A binder for this site on bL21, a protein of the bacterial large ribosomal subunit, faces a chemically mixed surface. Lysines and acidic residues lie among nonpolar side chains and exposed backbone, so charge, packing and hydrogen bonding all have to be reconciled in a small area. Every structure and binding effect described here is computed, and none is measured.

The target sequence is: MLAVVDILGQQFKVTENTKYYVPKLKAEPETEVTFDKVLLVNDGKTTKIGSPVVSGVKVTAKVLEHIKDDKVIVFKKKRRISYRKTHGHRQHLTRIEVLKIG

The starting binder, a nanobody of 125 residues, is: QVQLVESGGGSVQAGGSLRLSCAASGYTSSLDAMGWFRQAPGKEREGVAALEIEYGITYYADSVKGRFTVSLDNAKNTVYLQMNSLKPEDTALYYCAAALDPKDYLLKEEYYNYWGQGTQVTVSA

The predicted pose of the binder on its target:
């Protein structure tokens, strides 16, 4: 079973028992979270498309870890002499495992 | 400037169900999250379930996952906690809470600005 879910304003194509990086969620590791903005569901036979969401369908996931990307993204040009090496494009992500769709 | 009033508490046998309600009034348009907390006798207050209002994301403590569901009725500014398959260890004073700008974790009470008075839930064996 496959779904397209809106998580914090971004869309993710997800299947059960699969792990994803999503924008930071406000939960400790091992917390169960549920997303109710499911835009599309395909059960292998039919596709249900939401208007704007598919009613009665949720995506349940477990928070696995939070990742802070504190590595400097080096943007080098021949004429660039210095660049601030702090977190200008820092991304706070959460790794989730999708447990159930539906 | 936000007032929270809980209702729906009571006594029930193990395996039973209850539905708690929390009506919010006042300046509710500034709220980003609402949550349910509980405190059993002799224990610290713990987060049970929470809802992030804008994105419709709900969060559940491990002890209640699969049994409790939090939901919001935007038209009534009311959050609900549906509690199914209740166990004696769910006995506690249940509090509704609301947050303007929760920082890190929605099941941590330190980020909640407004609190209700609590409603008692008692689950007998």
């Amino acid at each position: 079973m496959l779904a397209v879910v809106d998580i914090l304003g971004q869309q993710f194509k997800v299947t059960e028992n699969t792990k994803y990086y999503v924008p930071k969620l406000k939960a400790e590791p091992e917390t169960e979270v549920t997303f109710d903005k499911v835009l599309l569901v395909n059960d292998g036979k039919t596709t249900k498309i939401g208007s704007p969401v598919v009613s009665g369908v949720k995506v349940t996931a477990k928070v696995l870890e939070h990742i802070k990307d504190d590595k400097v993204i080096v943007f080098k040009k021949k004429r660039r002499i210095s660049y601030r090496k702090t977190h200008g494009h820092r991304q706070h992500l959460t790794r989730i495992e999708v447990l159930k769709i539906g | 400037q936000v007032q929270l009033v809980e209702s729906g508490g009571g006594s029930v046998q193990a395996g039973g169900s209850l539905r708690l309600s929390c009506a919010a009034s006042g300046y509710t348009s500034s709220l980003d999250a609402m949550g349910w907390f509980r405190q059993a006798p002799g224990k610290e207050r713990e987060g049970v379930a929470a809802l992030e209002i804008e994105y419709g994301i709900t969060y559940y403590a491990d002890s209640v996952k699969g049994r409790f569901t939090v939901s919001l009725d935007n038209a009534k500014n009311t959050v609900y906690l549906q509690m199914n398959s209740l166990k004696p260890e769910d006995t506690a004073l249940y509090y509704c809470a609301a947050a303007l700008d929760p920082k890190d974790y929605l099941l941590k009470e330190e980020y909640y600005n407004y609190w209700g008075q609590g409603t008692q839930v008692t689950v007998s064996a």

Positions run sequentially along each chain and do not follow an antibody numbering scheme. In the starting model, CDR2 and the adjoining framework pair with the target's backbone at E32, T34 and D36, while CDR3 lies over the target's loop around K26, A27 and E28. Each variant is made from, and compared with, the best design so far, called the parent sequence.

What does Y to R at position 59 do to the interaction with the target?

Result: It is predicted to loosen it greatly. In the parent, this CDR2 tyrosine lies against the target's K26, A27 and V33; with arginine, no reliable bound arrangement emerges. Replacing a flat ring with a flexible cation probably spoils the packing and puts like charge near K26. The tyrosine stays.

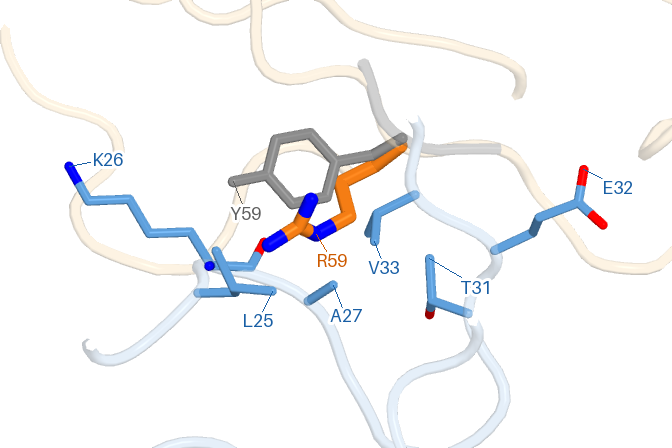
Y to R at position 59, overlaid on the parent's pose near target K26, A27 and V33, with the old side chain gray, the new one orange and target residues blue. Dashes in these pictures mark polar contacts in a single prediction; the text goes by what most predictions agree on, which may be fewer bonds.

Is the variant with I to R at position 57 and Y to E at position 59 going to bind worse?

Result: Yes, far worse by prediction, and it is dropped. The model cannot place it with confidence. In the parent, CDR2's I57 rests on the target's L8 and F35, so both mutations put charge where there was nonpolar packing. Either or both could be responsible.

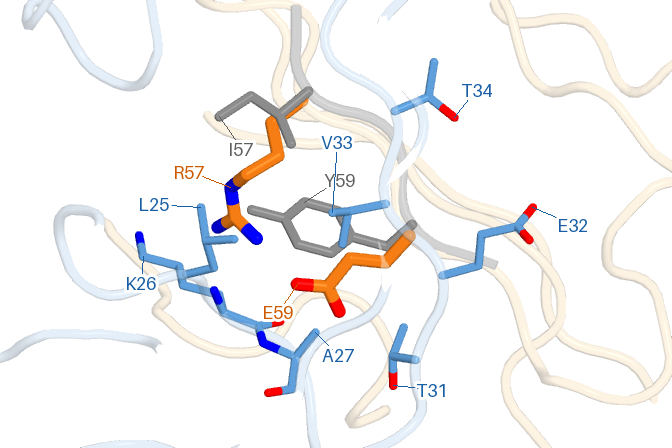
I to R at position 57 and Y to E at position 59, overlaid on the parent's pose near target K26, A27, V33 and T34.

Is I to R at position 57, paired with K to Y at position 103, bad news for binding?

Result: Yes, predicted binding suffers badly, and the parent stands. Again no dependable complex appears. K103, in CDR3, only grazes the target's K26, so suspicion falls on the arginine, a poor match for L8 and F35. The paired mutations leave that unproven.

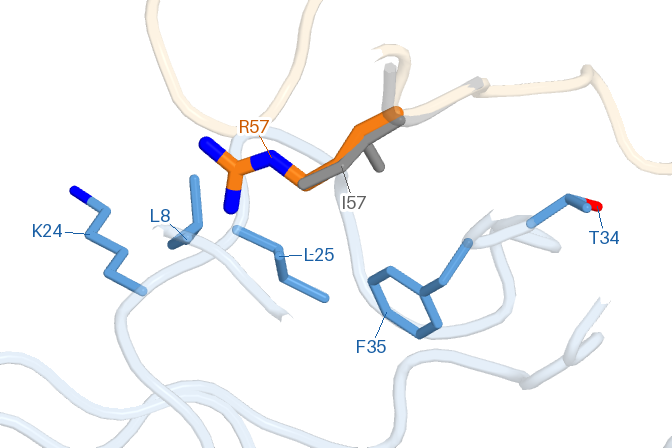
I to R at position 57, overlaid on the parent's pose near target L8 and F35.

Is binding preserved, improved or reduced following E to K at position 54?

Result: Improved, according to the prediction. This CDR2 residue hydrogen-bonds to the target's K37 through its own backbone, both before and after the charge reversal. Elsewhere, the binder's D104 loses its salt bridge to the target's K24. These contacts do not explain the gain. The variant becomes the parent sequence.

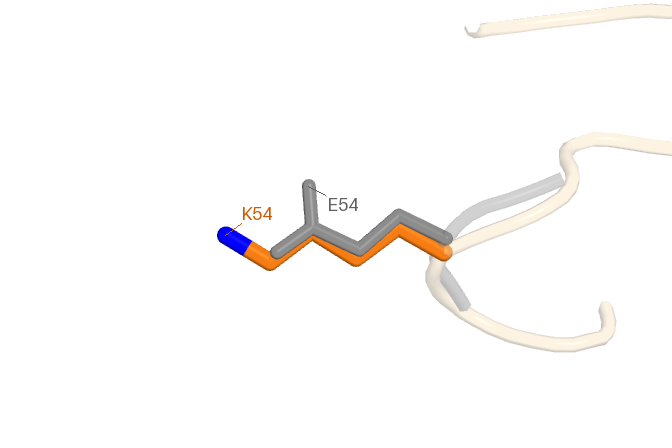
E to K at position 54, with no target residue close enough to be drawn.

Does G to S at position 56 compromise binding relative to the parent sequence?

Result: No, it is a computed improvement. The glycine, in CDR2, makes a backbone-to-backbone hydrogen bond with the target's D36. Serine keeps that bond and also touches the target's K37, so the small side chain may add contact without disturbing the pairing. S56 is carried forward.

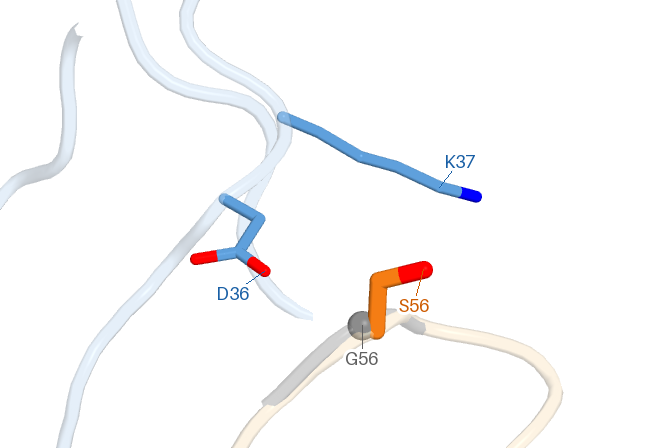
G to S at position 56, beside target D36 and K37.

Would the variant with D to E at position 32 and T to S at position 58 bind better or worse than the parent?

Result: Better, the model predicts. The binder's residue 32, in CDR1, has no consistent target contact in either form. In CDR2, S58 keeps the threonine's backbone pairing with the target's T34, while the binder's Y59 loses a contact with the target's T31. Nothing here accounts for the gain, and neither mutation can be credited alone. Both join the parent sequence.

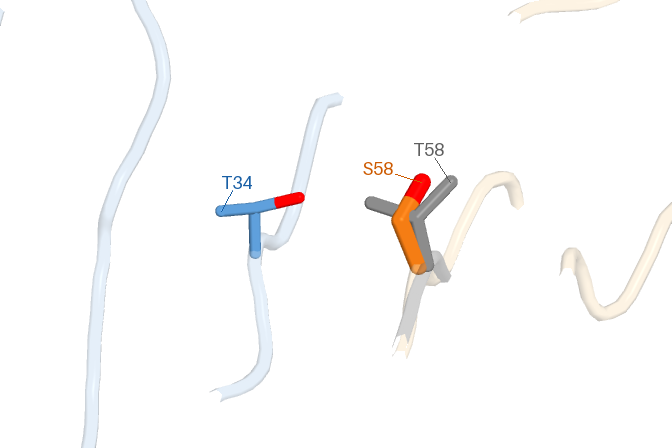
T to S at position 58, beside target T34.

What does L to E at position 106 do to the interaction?

Result: It loosens it severely in the prediction and is discarded. This CDR3 leucine pairs backbones with the target's K26 and also packs against it, whereas the glutamate variant has no trustworthy placement. An acid might seem a natural partner for lysine, but lysine also has a hydrocarbon stem, which leucine probably suits better.

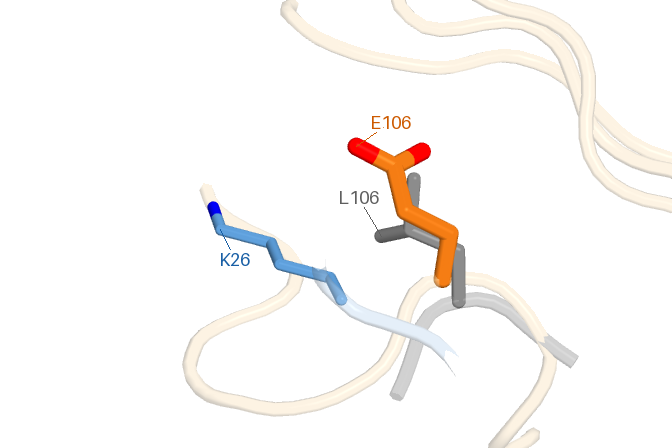
L to E at position 106, with target K26.

Is the variant with Y to E at position 105 going to bind worse?

Result: Yes, it is expected to be much worse. The CDR3 tyrosine spreads across the target's K26, A27, E28 and H66. Glutamate keeps A27 and E28 and hydrogen-bonds to the E28 backbone, but loses K26 and H66 and brings its charge close to that of E28. The binder's P102 also loses its backbone hydrogen bond to K26, although Y59 gains contacts. Reduced coverage and repulsion are the likely costs, and Y105 stays.

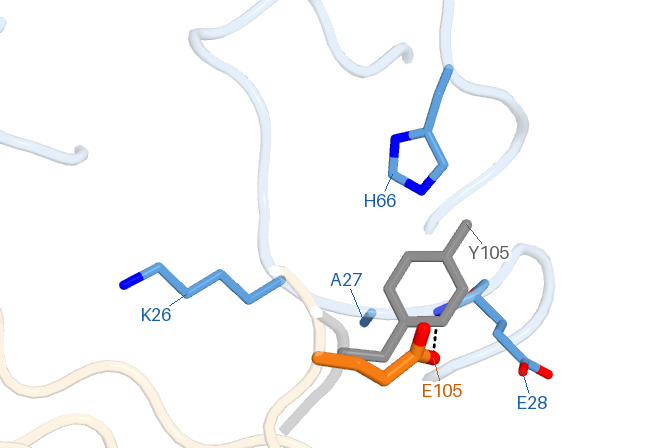
Y to E at position 105, among target K26, A27, E28 and H66.

Is Y to P at position 105 bad news for binding?

Result: Yes, modelled binding suffers, so the parent is unchanged. Of the tyrosine's partners, proline reaches only E28, and the binder's K108 loses its salt bridge to that residue. New contacts from the binder's E52, Y59 and D104 apparently do not compensate. Since proline is uncharged, the two variants together suggest that the broad ring itself matters.

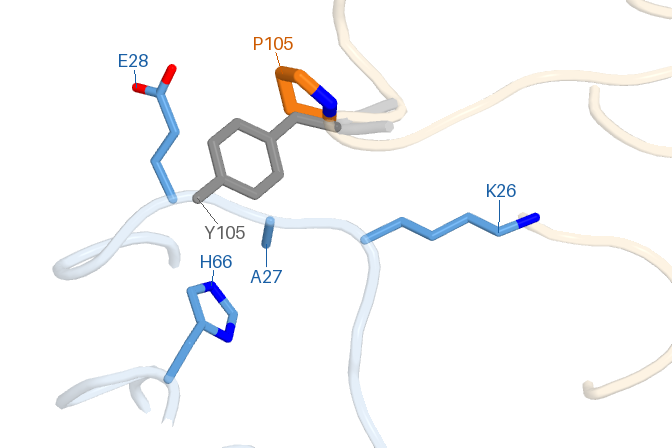
Y to P at position 105, with target K26, A27, E28 and H66.

Is binding preserved, improved or reduced following D to N at position 104?

Result: Preserved, in the prediction. Having already lost its salt bridge to the target's K24, this CDR3 aspartate merely brushes K26, and asparagine does the same. The charge seems dispensable, but with no clear gain the parent keeps D104.

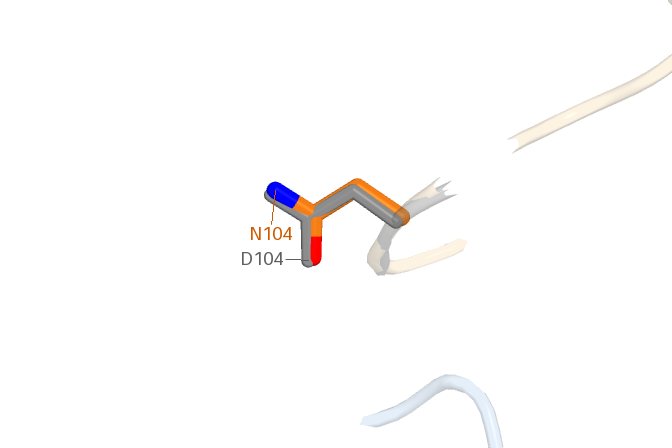
D to N at position 104, with no target residue near enough to be drawn.

Does combining E to N at position 52 with K to Y at position 54 compromise binding?

Result: Yes, predicted binding falls, and neither mutation is kept. CDR2's E52 forms a salt bridge with the target's K26, while asparagine makes no lasting contact; the binder's E32 bridges to K26 instead. Y54 retains the backbone hydrogen bond to the target's K37. Losing the charge at 52 is a plausible cause, but the tyrosine may contribute too.

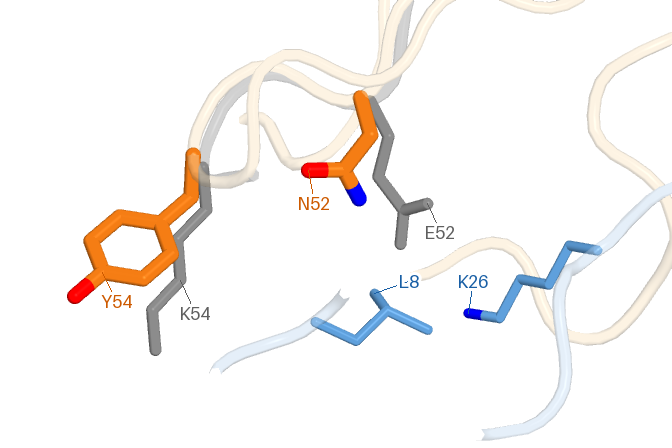
E to N at position 52 and K to Y at position 54, with target L8 and K26.

Would the variant with Y to E at position 55 bind better or worse than the parent?

Result: Neither; it is computed to be about the same. Glutamate rests on the target's L8 as the CDR2 tyrosine did, and the binder's Y59 gains a hydrogen bond to the backbone of the target's K26. This contact with L8 appears not to require a ring. The parent retains Y55.

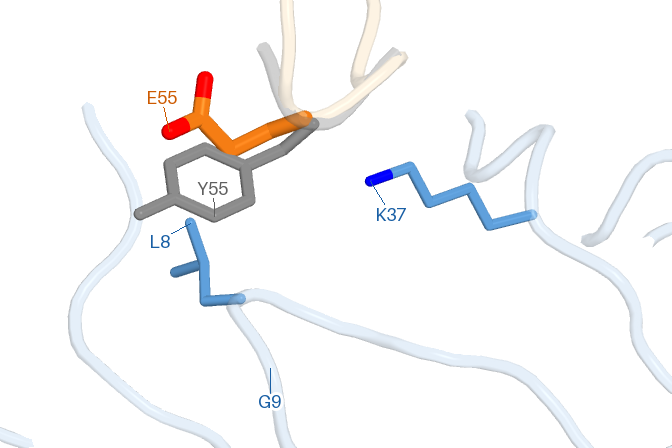
Y to E at position 55, near target L8, G9 and K37.

What does D to N at position 101 do to the interaction?

Result: Nothing notable; the predicted interaction holds. Neither side chain at this CDR3 position makes steady contact with the target, which probably explains why removing the charge matters so little. D101 remains.

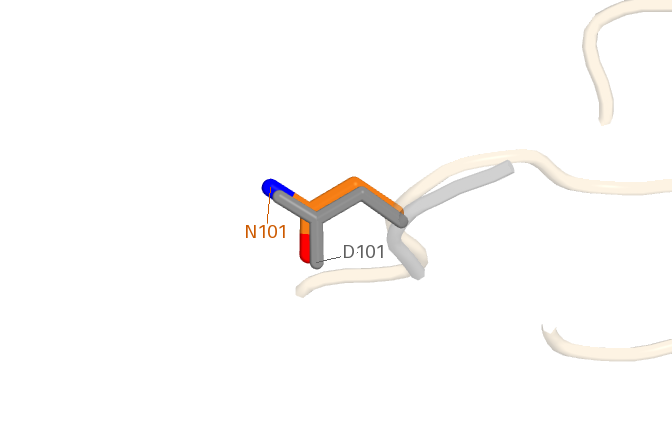
D to N at position 101, with no target residue within drawing range.

Is the variant with I to S at position 57 and D to F at position 104 going to bind worse?

Result: Yes, the model puts it far below the parent, and it is set aside. Serine still touches the target's F35 but no longer reaches L8, and F104 only skims L25, K26 and A27. The binder's S56 loses its hold on D36 and K37, and P102 its bond to K26, though Y59 regains T31. Isoleucine may brace this part of CDR2, but the phenylalanine's share of the loss is unknown.

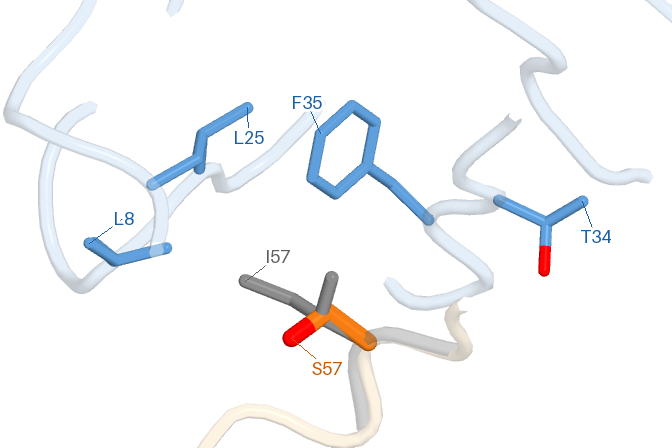
I to S at position 57, near target L8 and F35.

Is E to F at position 52 bad news for binding?

Result: Yes, computed binding declines, so E52 stays. Phenylalanine packs against the target's L8 and K26 but gives up the salt bridge to K26. The added nonpolar contact seems a poor exchange for a negative charge beside that lysine.

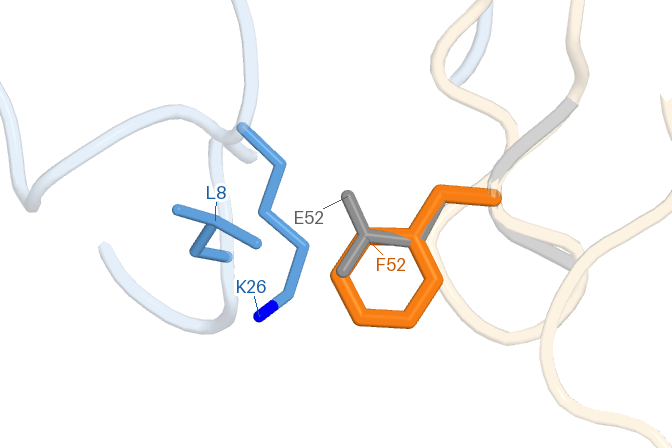
E to F at position 52, beside target L8 and K26.

Is binding preserved, improved or reduced following L to Q at position 106?

Result: Sharply reduced in the prediction, and leucine is retained. Glutamine keeps both the backbone pairing and the packing with the target's K26, but the surroundings change. The binder's E52 loses its salt bridge to K26 and Y105 loses K26 and H66, while D104 regains K24. Considered with the glutamate variant, this suggests that a nonpolar side chain here helps organize the binder around K26.

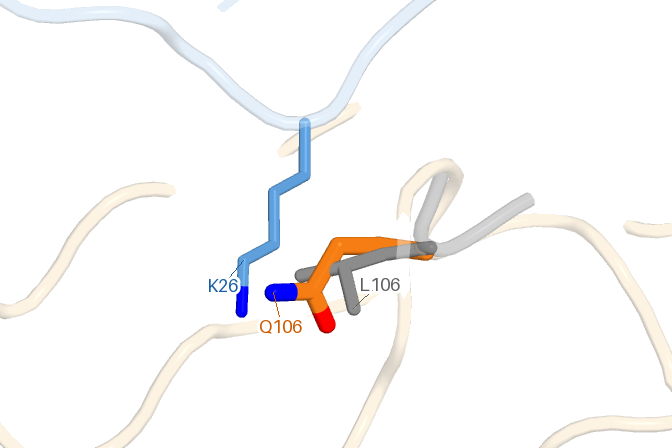
L to Q at position 106, beside target K26.

Does E to D at position 52 compromise binding relative to the parent?

Result: No, it is predicted to match the parent, which keeps E52. The shorter acid has no steady target contact, so the salt bridge to K26 is gone, while the binder's Y59 picks up T31. That bridge therefore looks dispensable. Negative charge in the vicinity may be enough, which would fit the poorer asparagine and phenylalanine variants.

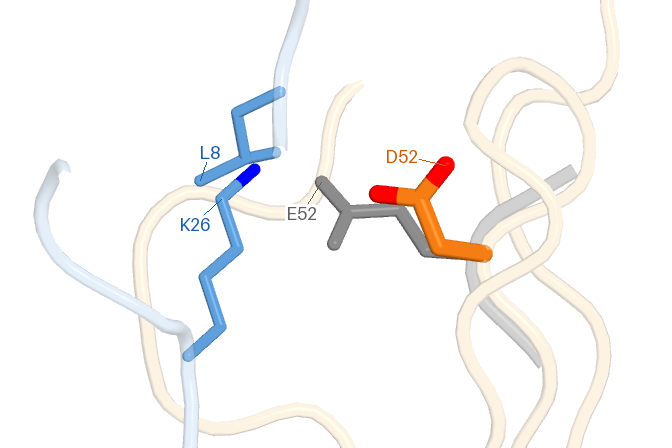
E to D at position 52, with target L8 and K26.

Would the variant with S to L at position 56 bind better or worse than the parent?

Result: Neither; expected binding is about equal, and S56 remains. Leucine keeps the backbone bond to the target's D36 and the contact with K37, and adds packing on D36. There seems to be room for a larger side chain, but little to gain from it.

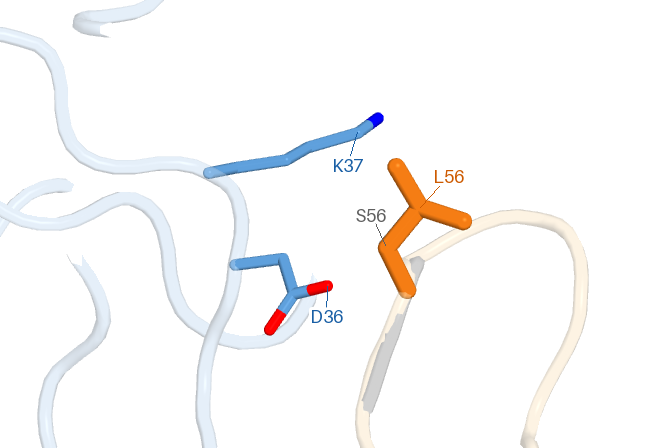
S to L at position 56, beside target D36 and K37.

The best design overall carries D to E at position 32, E to K at position 54, G to S at position 56 and T to S at position 58. It is predicted to bind far better than the starting nanobody, and its interface is modelled with confidence.

Its sequence is: QVQLVESGGGSVQAGGSLRLSCAASGYTSSLEAMGWFRQAPGKEREGVAALEIKYSISYYADSVKGRFTVSLDNAKNTVYLQMNSLKPEDTALYYCAAALDPKDYLLKEEYYNYWGQGTQVTVSA

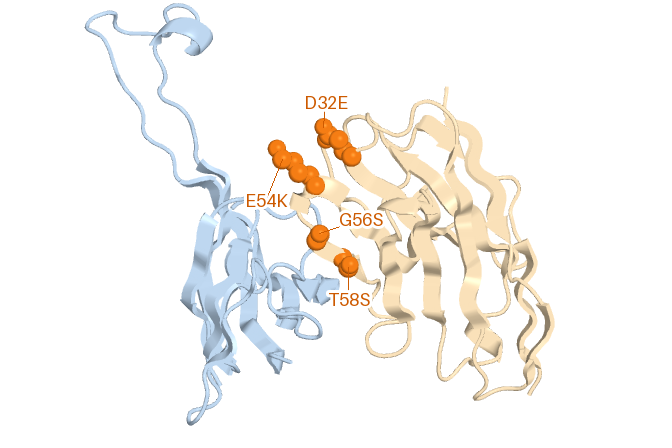
The whole final complex, with the target pale blue, the binder pale orange and side chains that differ from the start as orange spheres.

The predictions favor a binder whose backbone at positions 56, 58 and 60 pairs with the target's D36, T34 and E32, and whose side chains enclose the target's K26 loop. They favor tyrosine at 59 against K26, A27 and V33, tyrosine at 105 reaching across to H66, and nonpolar leucine at 106. An acid at 52, either E or D, suits the vicinity of K26. Isoleucine at 57 appears to suit L8 and F35, although it is never changed alone. The binder's K108 keeps a salt bridge to the target's E28, but its importance is untested.

Serine or leucine at 56 is preferred to glycine, and lysine at 54 to glutamate, while E32 and S58 in the binder are supported only as a pair. Positions 55, 101 and 104 tolerate the single mutations tried. On these predictions, the things to avoid are charged or polar replacements at 57, 59 and 106, loss of the ring at 105, especially to an acid beside the target's E28, and removal of the negative charge at 52.